# Designing a minibinder for an S4 domain protein

The target is an RNA-binding S4 domain-containing protein from Thermotogales, and the sequence here may be just one domain of it.

Target sequence: MRIDKFLKLSGLIKRRKVSQEMIKAKMVKRNGITLKAGSRISEGDVLEIEFYNKRLKIRVKNLDPKKPEYEVLEETRVWSDSP

Starting minibinder, 69 residues: ERELFALIDALKKGEIDSVTIELLGKTLNVIKRAIKALAEIFEERGVEIAYVREENGKYYLTAVYDPDQ

The two are predicted to dock like this:
């Protein structure tokens, strides 16, 4: 499954234009390697996604063609760590 | 202010693909407040923040508009 399709169907990034901009800005990586829009992912892959307000590390659980699933391994808030 | 709303208007009309704004502030707390304020303005107008990037000690926010998809 292509990364941009996974991000949309899983609900991680619902807007295609947002995911395209984030991928172009190198905000989506697999094992420390920046993915491209056409990159394919596999079940068990660990992805790092740098949103504007948080960083997620997730593991791909399945690639169901209608509702792919993931597991959050790590979440670090960015810009909202203030008391 | 007028410049921000003009950029949002151009973004919604499709005249530009994205808006990049330099975040001004001497401390991270000021930068955090600027991000929050922009997020509220953008949410009211259907604009989404794609990412924030630091370059050379300066912070830049990039936003996009996706009307329905």
């Amino acid at each position: 499954m292509r990364i941009d399709k996974f991000l949309k169907l899983s609900g991680l990034i619902k807007r295609r234009k947002v995911s395209q901009e984030m991928i172009k800005a190198k905000m989506v990586k697999r094992n420390g390697i920046t993915l491209k829009a056409g990159s394919r992912i596999s079940e068990g892959d660990v992805l790092e996604i740098e949103f504007y307000n948080k960083r997620l590390k997730i593991r791909v659980k399945n690639l169901d063609p209608k509702k792919p699933e993931y597991e959050v391994l790590e979440e670090t808030r960015v810009w909202s760590d203030s008391p | 202010e007028r410049e921000l709303f003009a950029l949002i208007d151009a973004l919604k009309k499709g005249e530009i693909d994205s808006v990049t704004i330099e975040l001004l502030g001497k401390t991270l707390n000021v930068i955090k407040r600027a991000i929050k304020a922009l997020a509220e303005i953008f949410e009211e107008r259907g604009v989404e923040i794609a990412y924030v990037r630091e370059e050379n000690g300066k912070y830049y926010l990039t936003a996009v508009y996706d009307p329905d998809q």

The site includes a helix bearing the target's Lys17, Val18, Glu21 and Ala25, along with its loop residues Arg15, Met27, Tyr52 and Trp79. The binder approaches with its second helix, two strands and a loop near its C-terminus.

All structures and binding changes here are computed predictions, not experimental observations. Each mutant is compared with the parent sequence, meaning the best design so far, and every replacement is in the binder.

## The second helix and the C-terminal region

The binder's helical Lys32 rests on target Trp79, and Val64, in the third strand, lies against target Lys17, Val18 and Glu21. True or false: relative to the parent sequence, Lys32→Val/Val64→Arg is predicted to favor binding.

False; it is predicted to disfavor binding. No reliable bound structure emerges. Arginine may be too long for the space valine fills, though either replacement could be responsible.

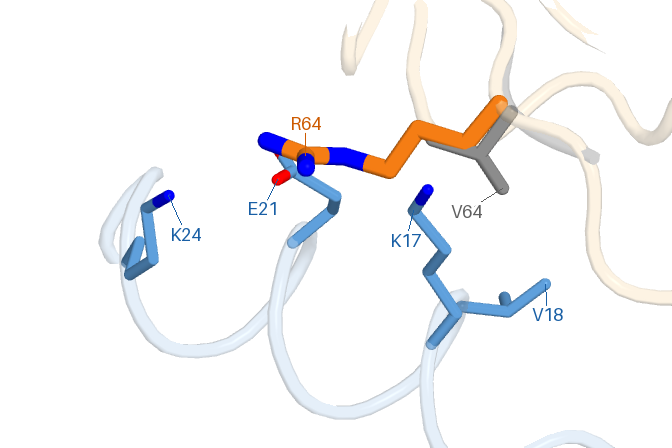
Val64→Arg overlaid on the parent's pose near target Lys17, Val18 and Glu21, with the old side chain gray, the new one orange and target residues blue. These views use one predicted model apiece and draw its polar contacts as dashes; the text goes by what most predictions agree on, which may be fewer bonds.

Besides Lys32 on target Trp79, the binder has strand residue Glu48 touching target Val18 and forming a salt bridge with Arg15. Its loop residue Asp66 hydrogen-bonds to target Arg15 and Lys17. Could you tell me whether Lys32→Ile/Glu48→Arg/Asp66→Leu loses or gains predicted affinity?

It loses predicted affinity, and its placement is uncertain. Removing two acids and adding a base beside a positive patch is a plausible cause, but the replacements cannot be separated here.

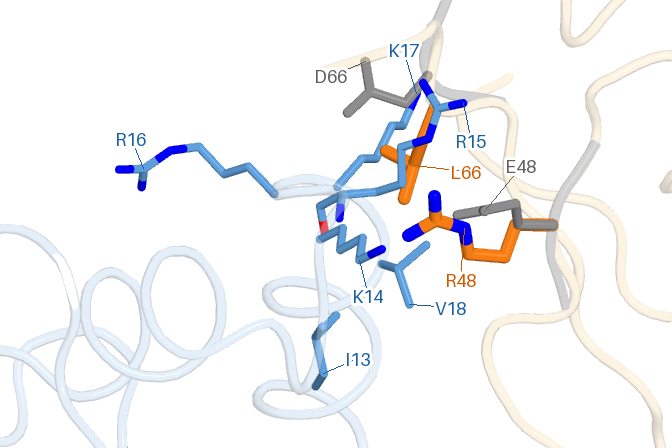
Asp66→Leu and Glu48→Arg overlaid on the parent's pose near target Arg15, Arg16, Lys17 and Val18.

Say we engineer Lys32→Met/Val64→His/Pro67→Val into the binder, altering the contacts with target Trp79 and the target helix, plus a loop proline that grazes target Arg15. Gain, loss, or no real change in predicted binding?

A predicted loss, again without a dependable pose. Both mutants with a larger, polar residue at 64 fare worse, which hints at limited room, but both also carry other replacements.

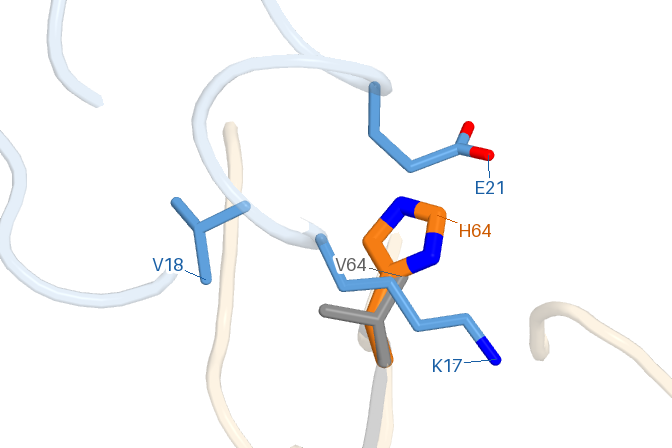
Val64→His overlaid on the parent's pose near target Lys17, Val18 and Glu21.

Is predicted binding lost with Lys32→His alone, at the contact with target Trp79?

No, it is expected to be preserved, so the parent stays. Histidine still lies against the tryptophan, although binder Asp66 loses its backbone hydrogen bond to target Arg15. Lysine itself appears dispensable here.

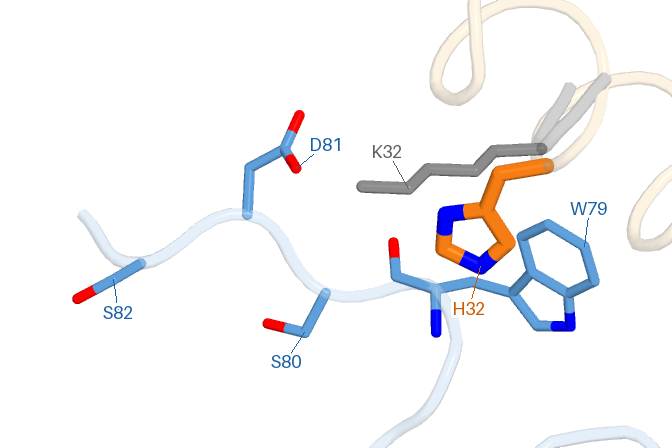
Lys32→His beside target Trp79, Ser80 and Asp81.

The binder's helical Ile35 touches both target Tyr52 and Trp79, while its loop residue Tyr65 only brushes target Lys17. Going by the predictions, is Ile35→Leu/Tyr65→Ile something I'd regret ordering?

Probably; predicted binding gets worse, and the complex cannot be modelled with confidence. Leucine branches differently and may fit poorly between the rings, or losing the tyrosine may unsettle the binder's loop.

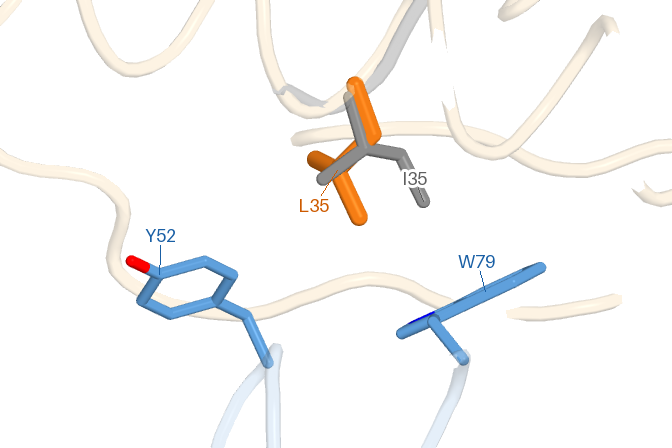
Ile35→Leu with target Tyr52 and Trp79.

Leu28 and Ile31 of the binder's helix both press on target Trp79, and its loop residue Asp68 skims target Arg15. Does Leu28→Met/Ile31→Val/Asp68→Ser strengthen predicted binding?

No, predicted binding stays about the same, and the mutant is set aside. Met28 and Val31 keep the tryptophan contact, and Ser68 remains marginal. This side of the ring seems to accept several nonpolar shapes.

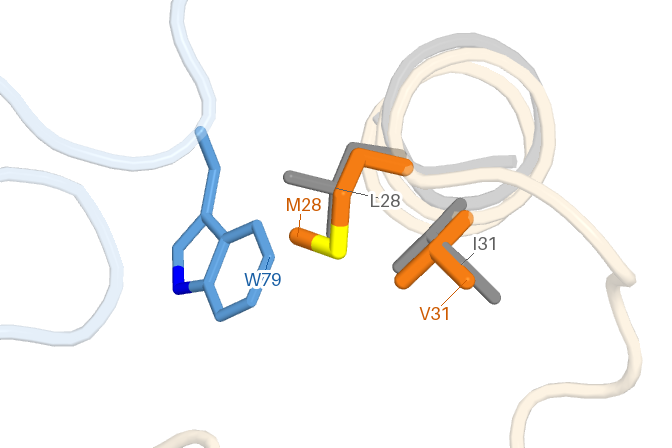
Leu28→Met and Ile31→Val around target Trp79.

## The loop facing the target helix

Asp17, in a binder loop, only just reaches target Lys17. True or false: Asp17→Glu is predicted to favor binding.

False; predicted binding is essentially unaffected, and aspartate stays. The longer glutamate does form a salt bridge with that lysine. On an exposed surface, the cost of shedding water and ordering flexible side chains may cancel the benefit.

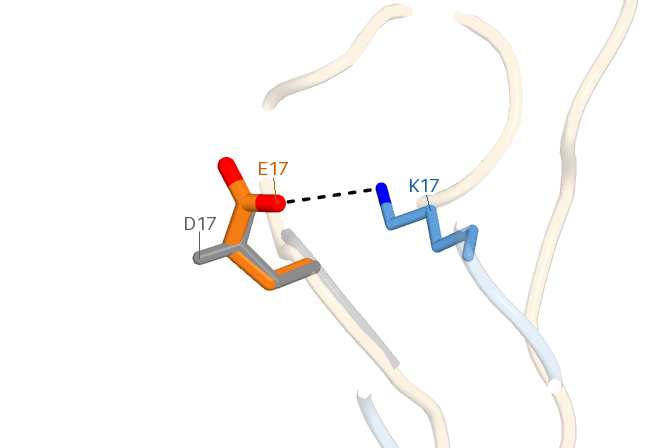
Asp17→Glu beside target Lys17.

Next door, the binder's Ser18 makes no consistent contact with the target. Could you tell me whether Ser18→Lys loses or gains predicted affinity?

It gains predicted affinity, and this mutant becomes the parent sequence. Lys18 forms a salt bridge with target Glu21. Lysine supplies both the reach and the opposite charge that serine lacks, which probably explains the gain.

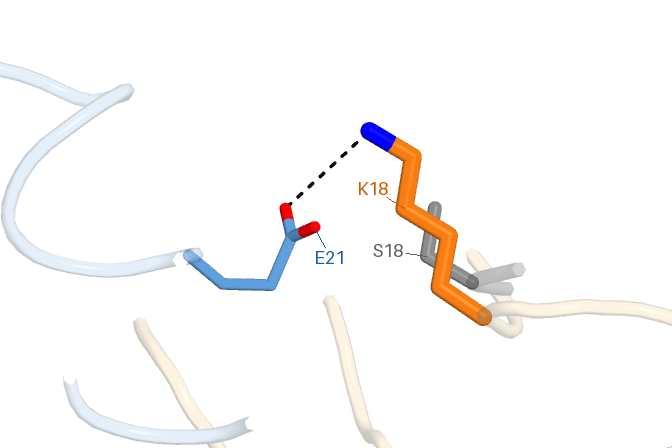
Ser18→Lys beside target Glu21.

## The second strand and the Trp79 surroundings

In the binder's second strand, Ala50 lightly touches target Val18, Glu21, Met22 and Tyr52, while Glu54 has no regular partner. Its Asp68 now makes a backbone hydrogen bond to target Arg15. Say we engineer Ala50→Pro/Glu54→Lys/Asp68→Asn. Gain, loss, or no real change in predicted binding?

No real change is predicted, so none is kept. Pro50 settles against target Glu21, Lys54 finds no partner, and Asn68 retains the hydrogen bond. Elsewhere, binder Ala39 meets target Tyr52, but binder Asp17 nears the like-charged target Glu21. These effects may offset one another.

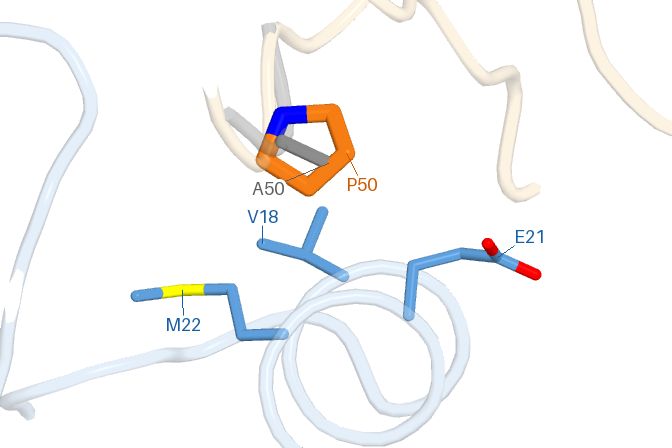
Ala50→Pro near target Val18, Glu21 and Met22.

Lys32 still rests on target Trp79. Is predicted binding lost with Lys32→Arg?

No, it is expected to be preserved, and the parent is unchanged. Arginine keeps the tryptophan contact and also reaches target Asp81, though without a salt bridge. The extra touch alone seems to be worth little.

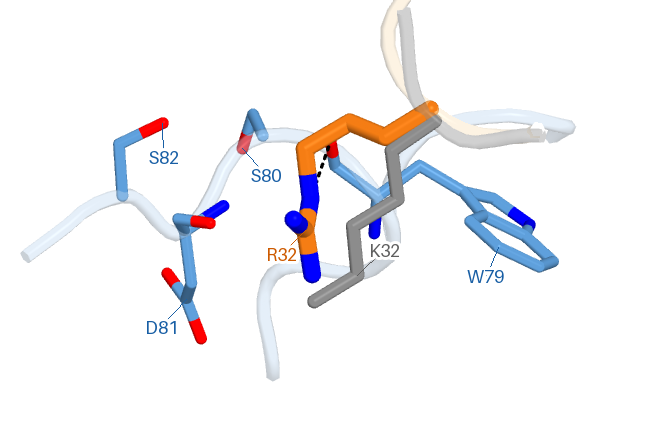
Lys32→Arg beside target Trp79, Ser80 and Asp81.

Binder Leu28 and Lys32 both contact target Trp79, and in the current parent Glu48 touches only target Val18. Is Leu28→Arg/Lys32→Arg/Glu48→Asp something the predictions say I'd regret ordering?

No, it improves predicted binding, and all three replacements pass into the new parent. Both arginines lie against target Trp79, with Arg32 also touching Ser80 and forming a salt bridge to Asp81. Asp48 keeps the contact with target Val18 and pairs with Arg15.

Arginine's flat, charged end suits an aromatic ring, and the new salt bridges may help. Since Lys32→Arg alone changes little, the gain probably needs at least one of its companions.

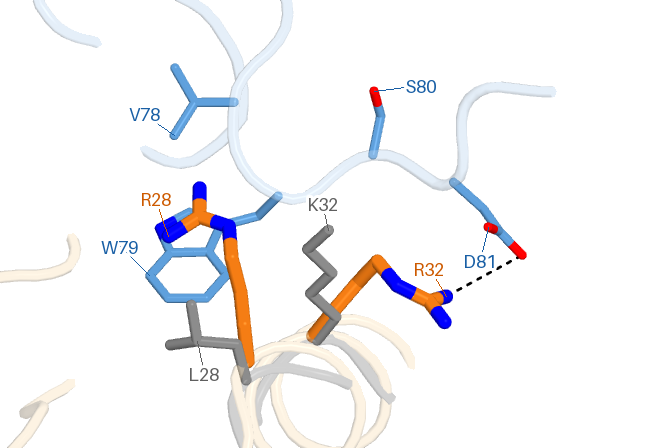
Lys32→Arg and Leu28→Arg near target Val78, Trp79, Ser80 and Asp81.

Binder Ala50 remains in loose contact with target Val18, Glu21, Met22 and Tyr52. Does Ala50→Phe strengthen predicted binding?

No, predicted binding gets much weaker, and no credible pose remains. The space apparently accommodates alanine or compact proline but not a phenyl ring. Several light contacts need not signal a cavity waiting to be filled.

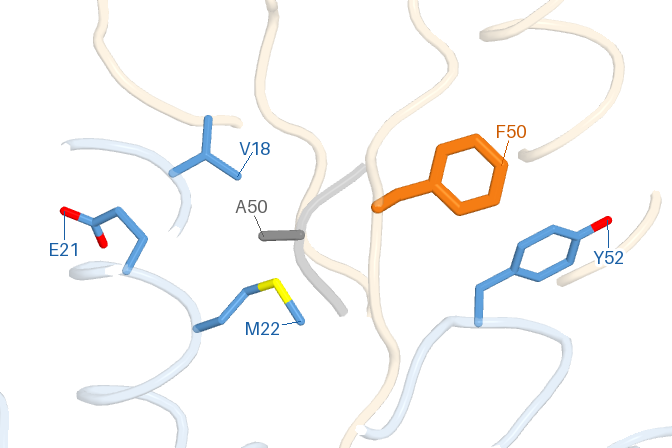
Ala50→Phe among target Val18, Glu21, Met22 and Tyr52.

Further along the strand, the binder's Val52 sits against target Trp79. True or false: Val52→Leu is predicted to favor binding.

False; predicted binding hardly moves, and the parent stands. Leucine touches both target Tyr52 and Trp79, but the added contact brings no evident benefit.

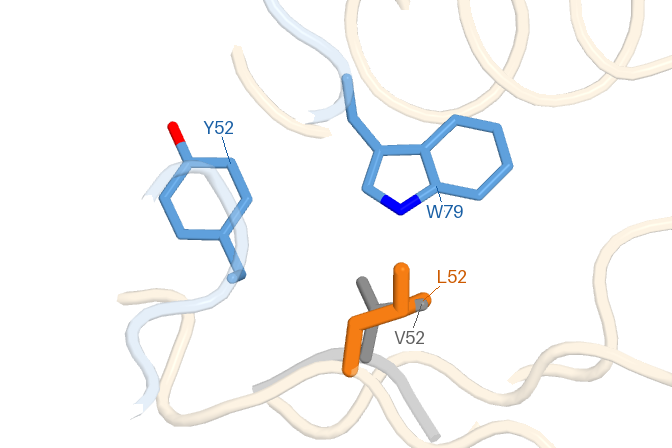
Val52→Leu with target Tyr52 and Trp79.

Starting again from binder Val52 on target Trp79, could you tell me whether Val52→Ile loses or gains predicted affinity?

It gains predicted affinity and becomes the parent. Ile52 contacts target Tyr52 instead of Trp79. Contacts alone do not explain why it outdoes leucine, which reaches both. Isoleucine may succeed by adding bulk while keeping valine's β-branching, which suits a strand.

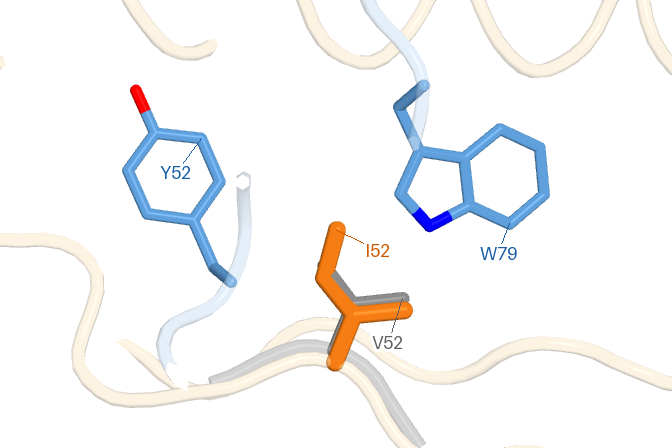
Val52→Ile with target Tyr52 and Trp79.

The binder's Arg32 now touches target Trp79 and Ser80, and its strand residue Tyr51 spans target Glu21, Ala25 and Met27. Say we engineer Arg32→Ala/Tyr51→His. Gain, loss, or no real change in predicted binding?

A large predicted loss, with no trustworthy bound structure. Alanine probably uncovers part of the tryptophan, while histidine offers less nonpolar surface than tyrosine. Either or both could matter.

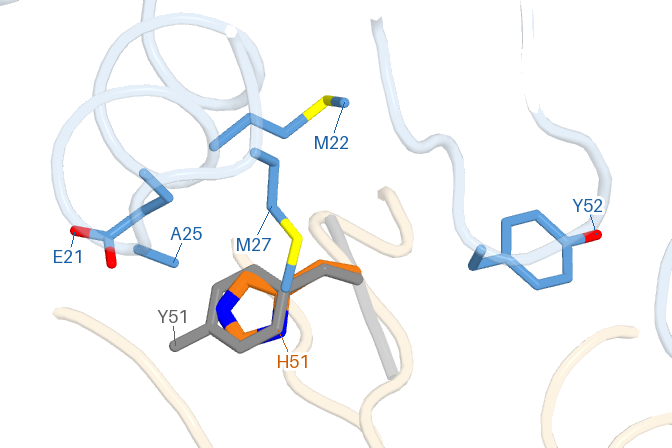
Tyr51→His overlaid on the parent's pose near target Glu21, Ala25 and Met27.

## The helix margin and the Arg15 patch

On the binder's second helix, Ala34 has no lasting target contact and Ala39 just grazes target Tyr52. Is predicted binding lost with Ala34→Lys/Ala39→Lys?

No, binding is predicted to improve, and both lysines join the parent sequence. Lys34 still has no partner and Lys39 still only grazes the tyrosine, so direct contacts do not explain the gain.

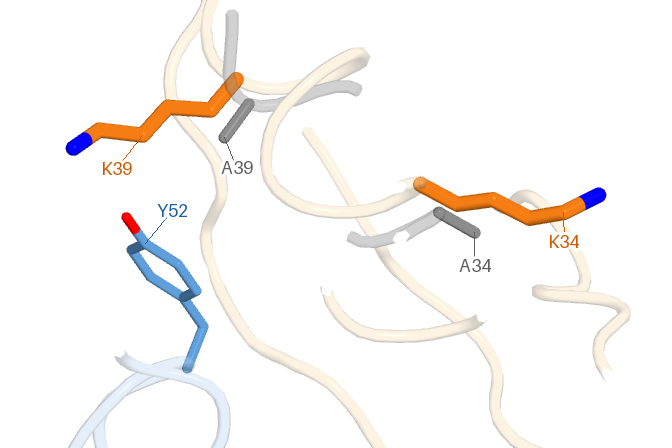
Ala39→Lys and Ala34→Lys, shown with target Tyr52.

Binder Asp66 nestles against target Arg15 and Lys17 and hydrogen-bonds to the backbone of target Arg16 and Lys17. On the predictions, is Asp66→Leu something I'd regret ordering?

Probably; predicted binding gets far worse, and the model cannot place the binder reliably. Aspartate can accept hydrogen bonds from backbone NH groups and offset the nearby positive charge. Leucine is similar in shape but does neither, which likely accounts for the loss.

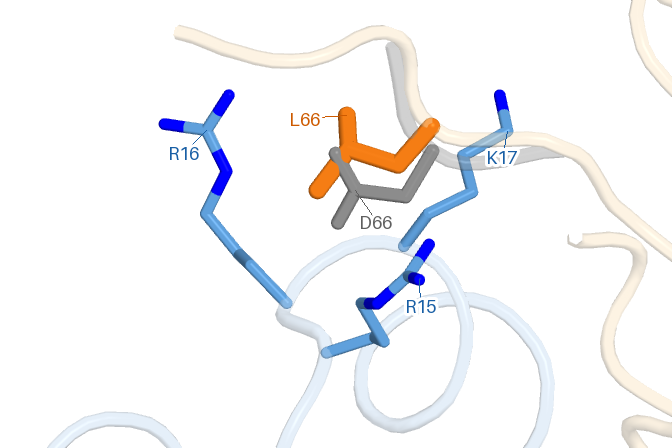
Asp66→Leu near target Arg15, Arg16 and Lys17.

With binder Arg32 on target Trp79 and Asp66 bonded to the backbone of target Arg16 and Lys17, does Arg32→Lys/Asp66→Lys strengthen predicted binding?

No, predicted binding gets much weaker. The binder adopts a different pose, in which neither lysine holds a steady contact. Lys66 is the likelier cause, since earlier parents tolerate Lys32 and a positive charge is ill suited to this basic patch, though it is not tested alone.

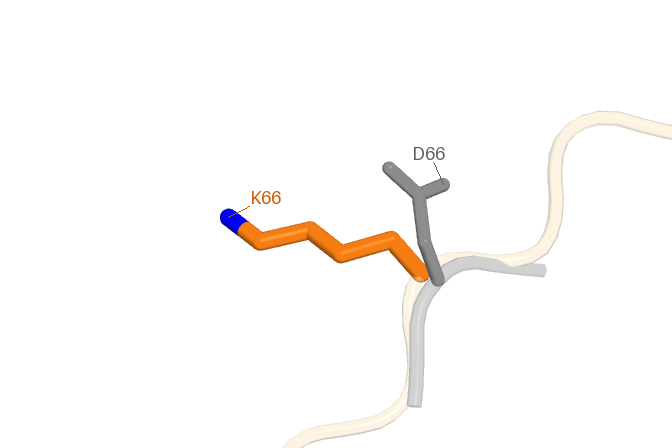
Asp66→Lys with the parent binder overlaid on the new pose, where no target residue is near enough to be drawn.

## The assembled interface

The best design carries Ser18→Lys/Leu28→Arg/Lys32→Arg/Ala34→Lys/Ala39→Lys/Glu48→Asp/Val52→Ile. It is predicted to bind far better than the starting design, with a confidently modelled interface.

Final sequence: ERELFALIDALKKGEIDKVTIELLGKTRNVIRRKIKALKEIFEERGVDIAYIREENGKYYLTAVYDPDQ

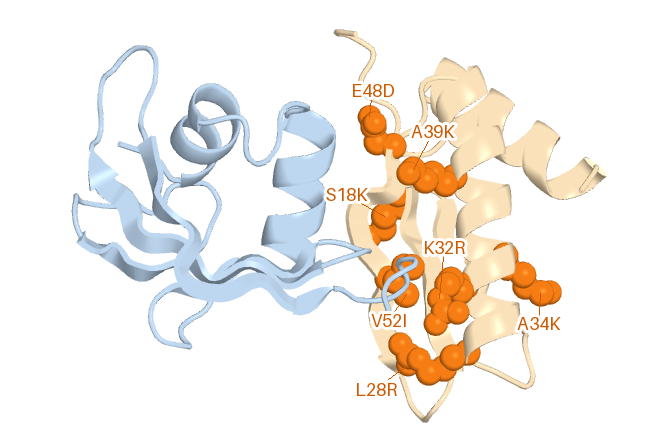
The final complex, with the target pale blue, the binder pale orange and the side chains that differ from the start as orange spheres.

Around target Trp79, the predictions favor a cover of nonpolar and long side chains: binder Ile31, Ile35 and Tyr59, with arginines at 28 and 32. The Arg32 salt bridge to target Asp81 is absent from the final model, whereas the ring contact persists. Against target Tyr52, they favor isoleucine at binder position 52, alongside Ile35 and Ile49.

Along the target helix, the favored design has binder Lys18 pairing with Glu21, a small residue at 50, compact Val64, and Tyr51 covering target Ala25 and Met27. Binder Arg53 adds a hydrogen bond to the backbone of target Ala25. At the basic patch, the predictions favor acids, with binder Asp48 facing target Arg15 and Asp66 holding the backbone of target Arg16 and Lys17.

The clearest things to avoid, by these predictions, are a bulky ring at binder position 50 and the loss of aspartate at 66. Enlarging Val64, altering Ile35 or Tyr51, and trimming position 32 also look risky, though that evidence comes only from combined replacements.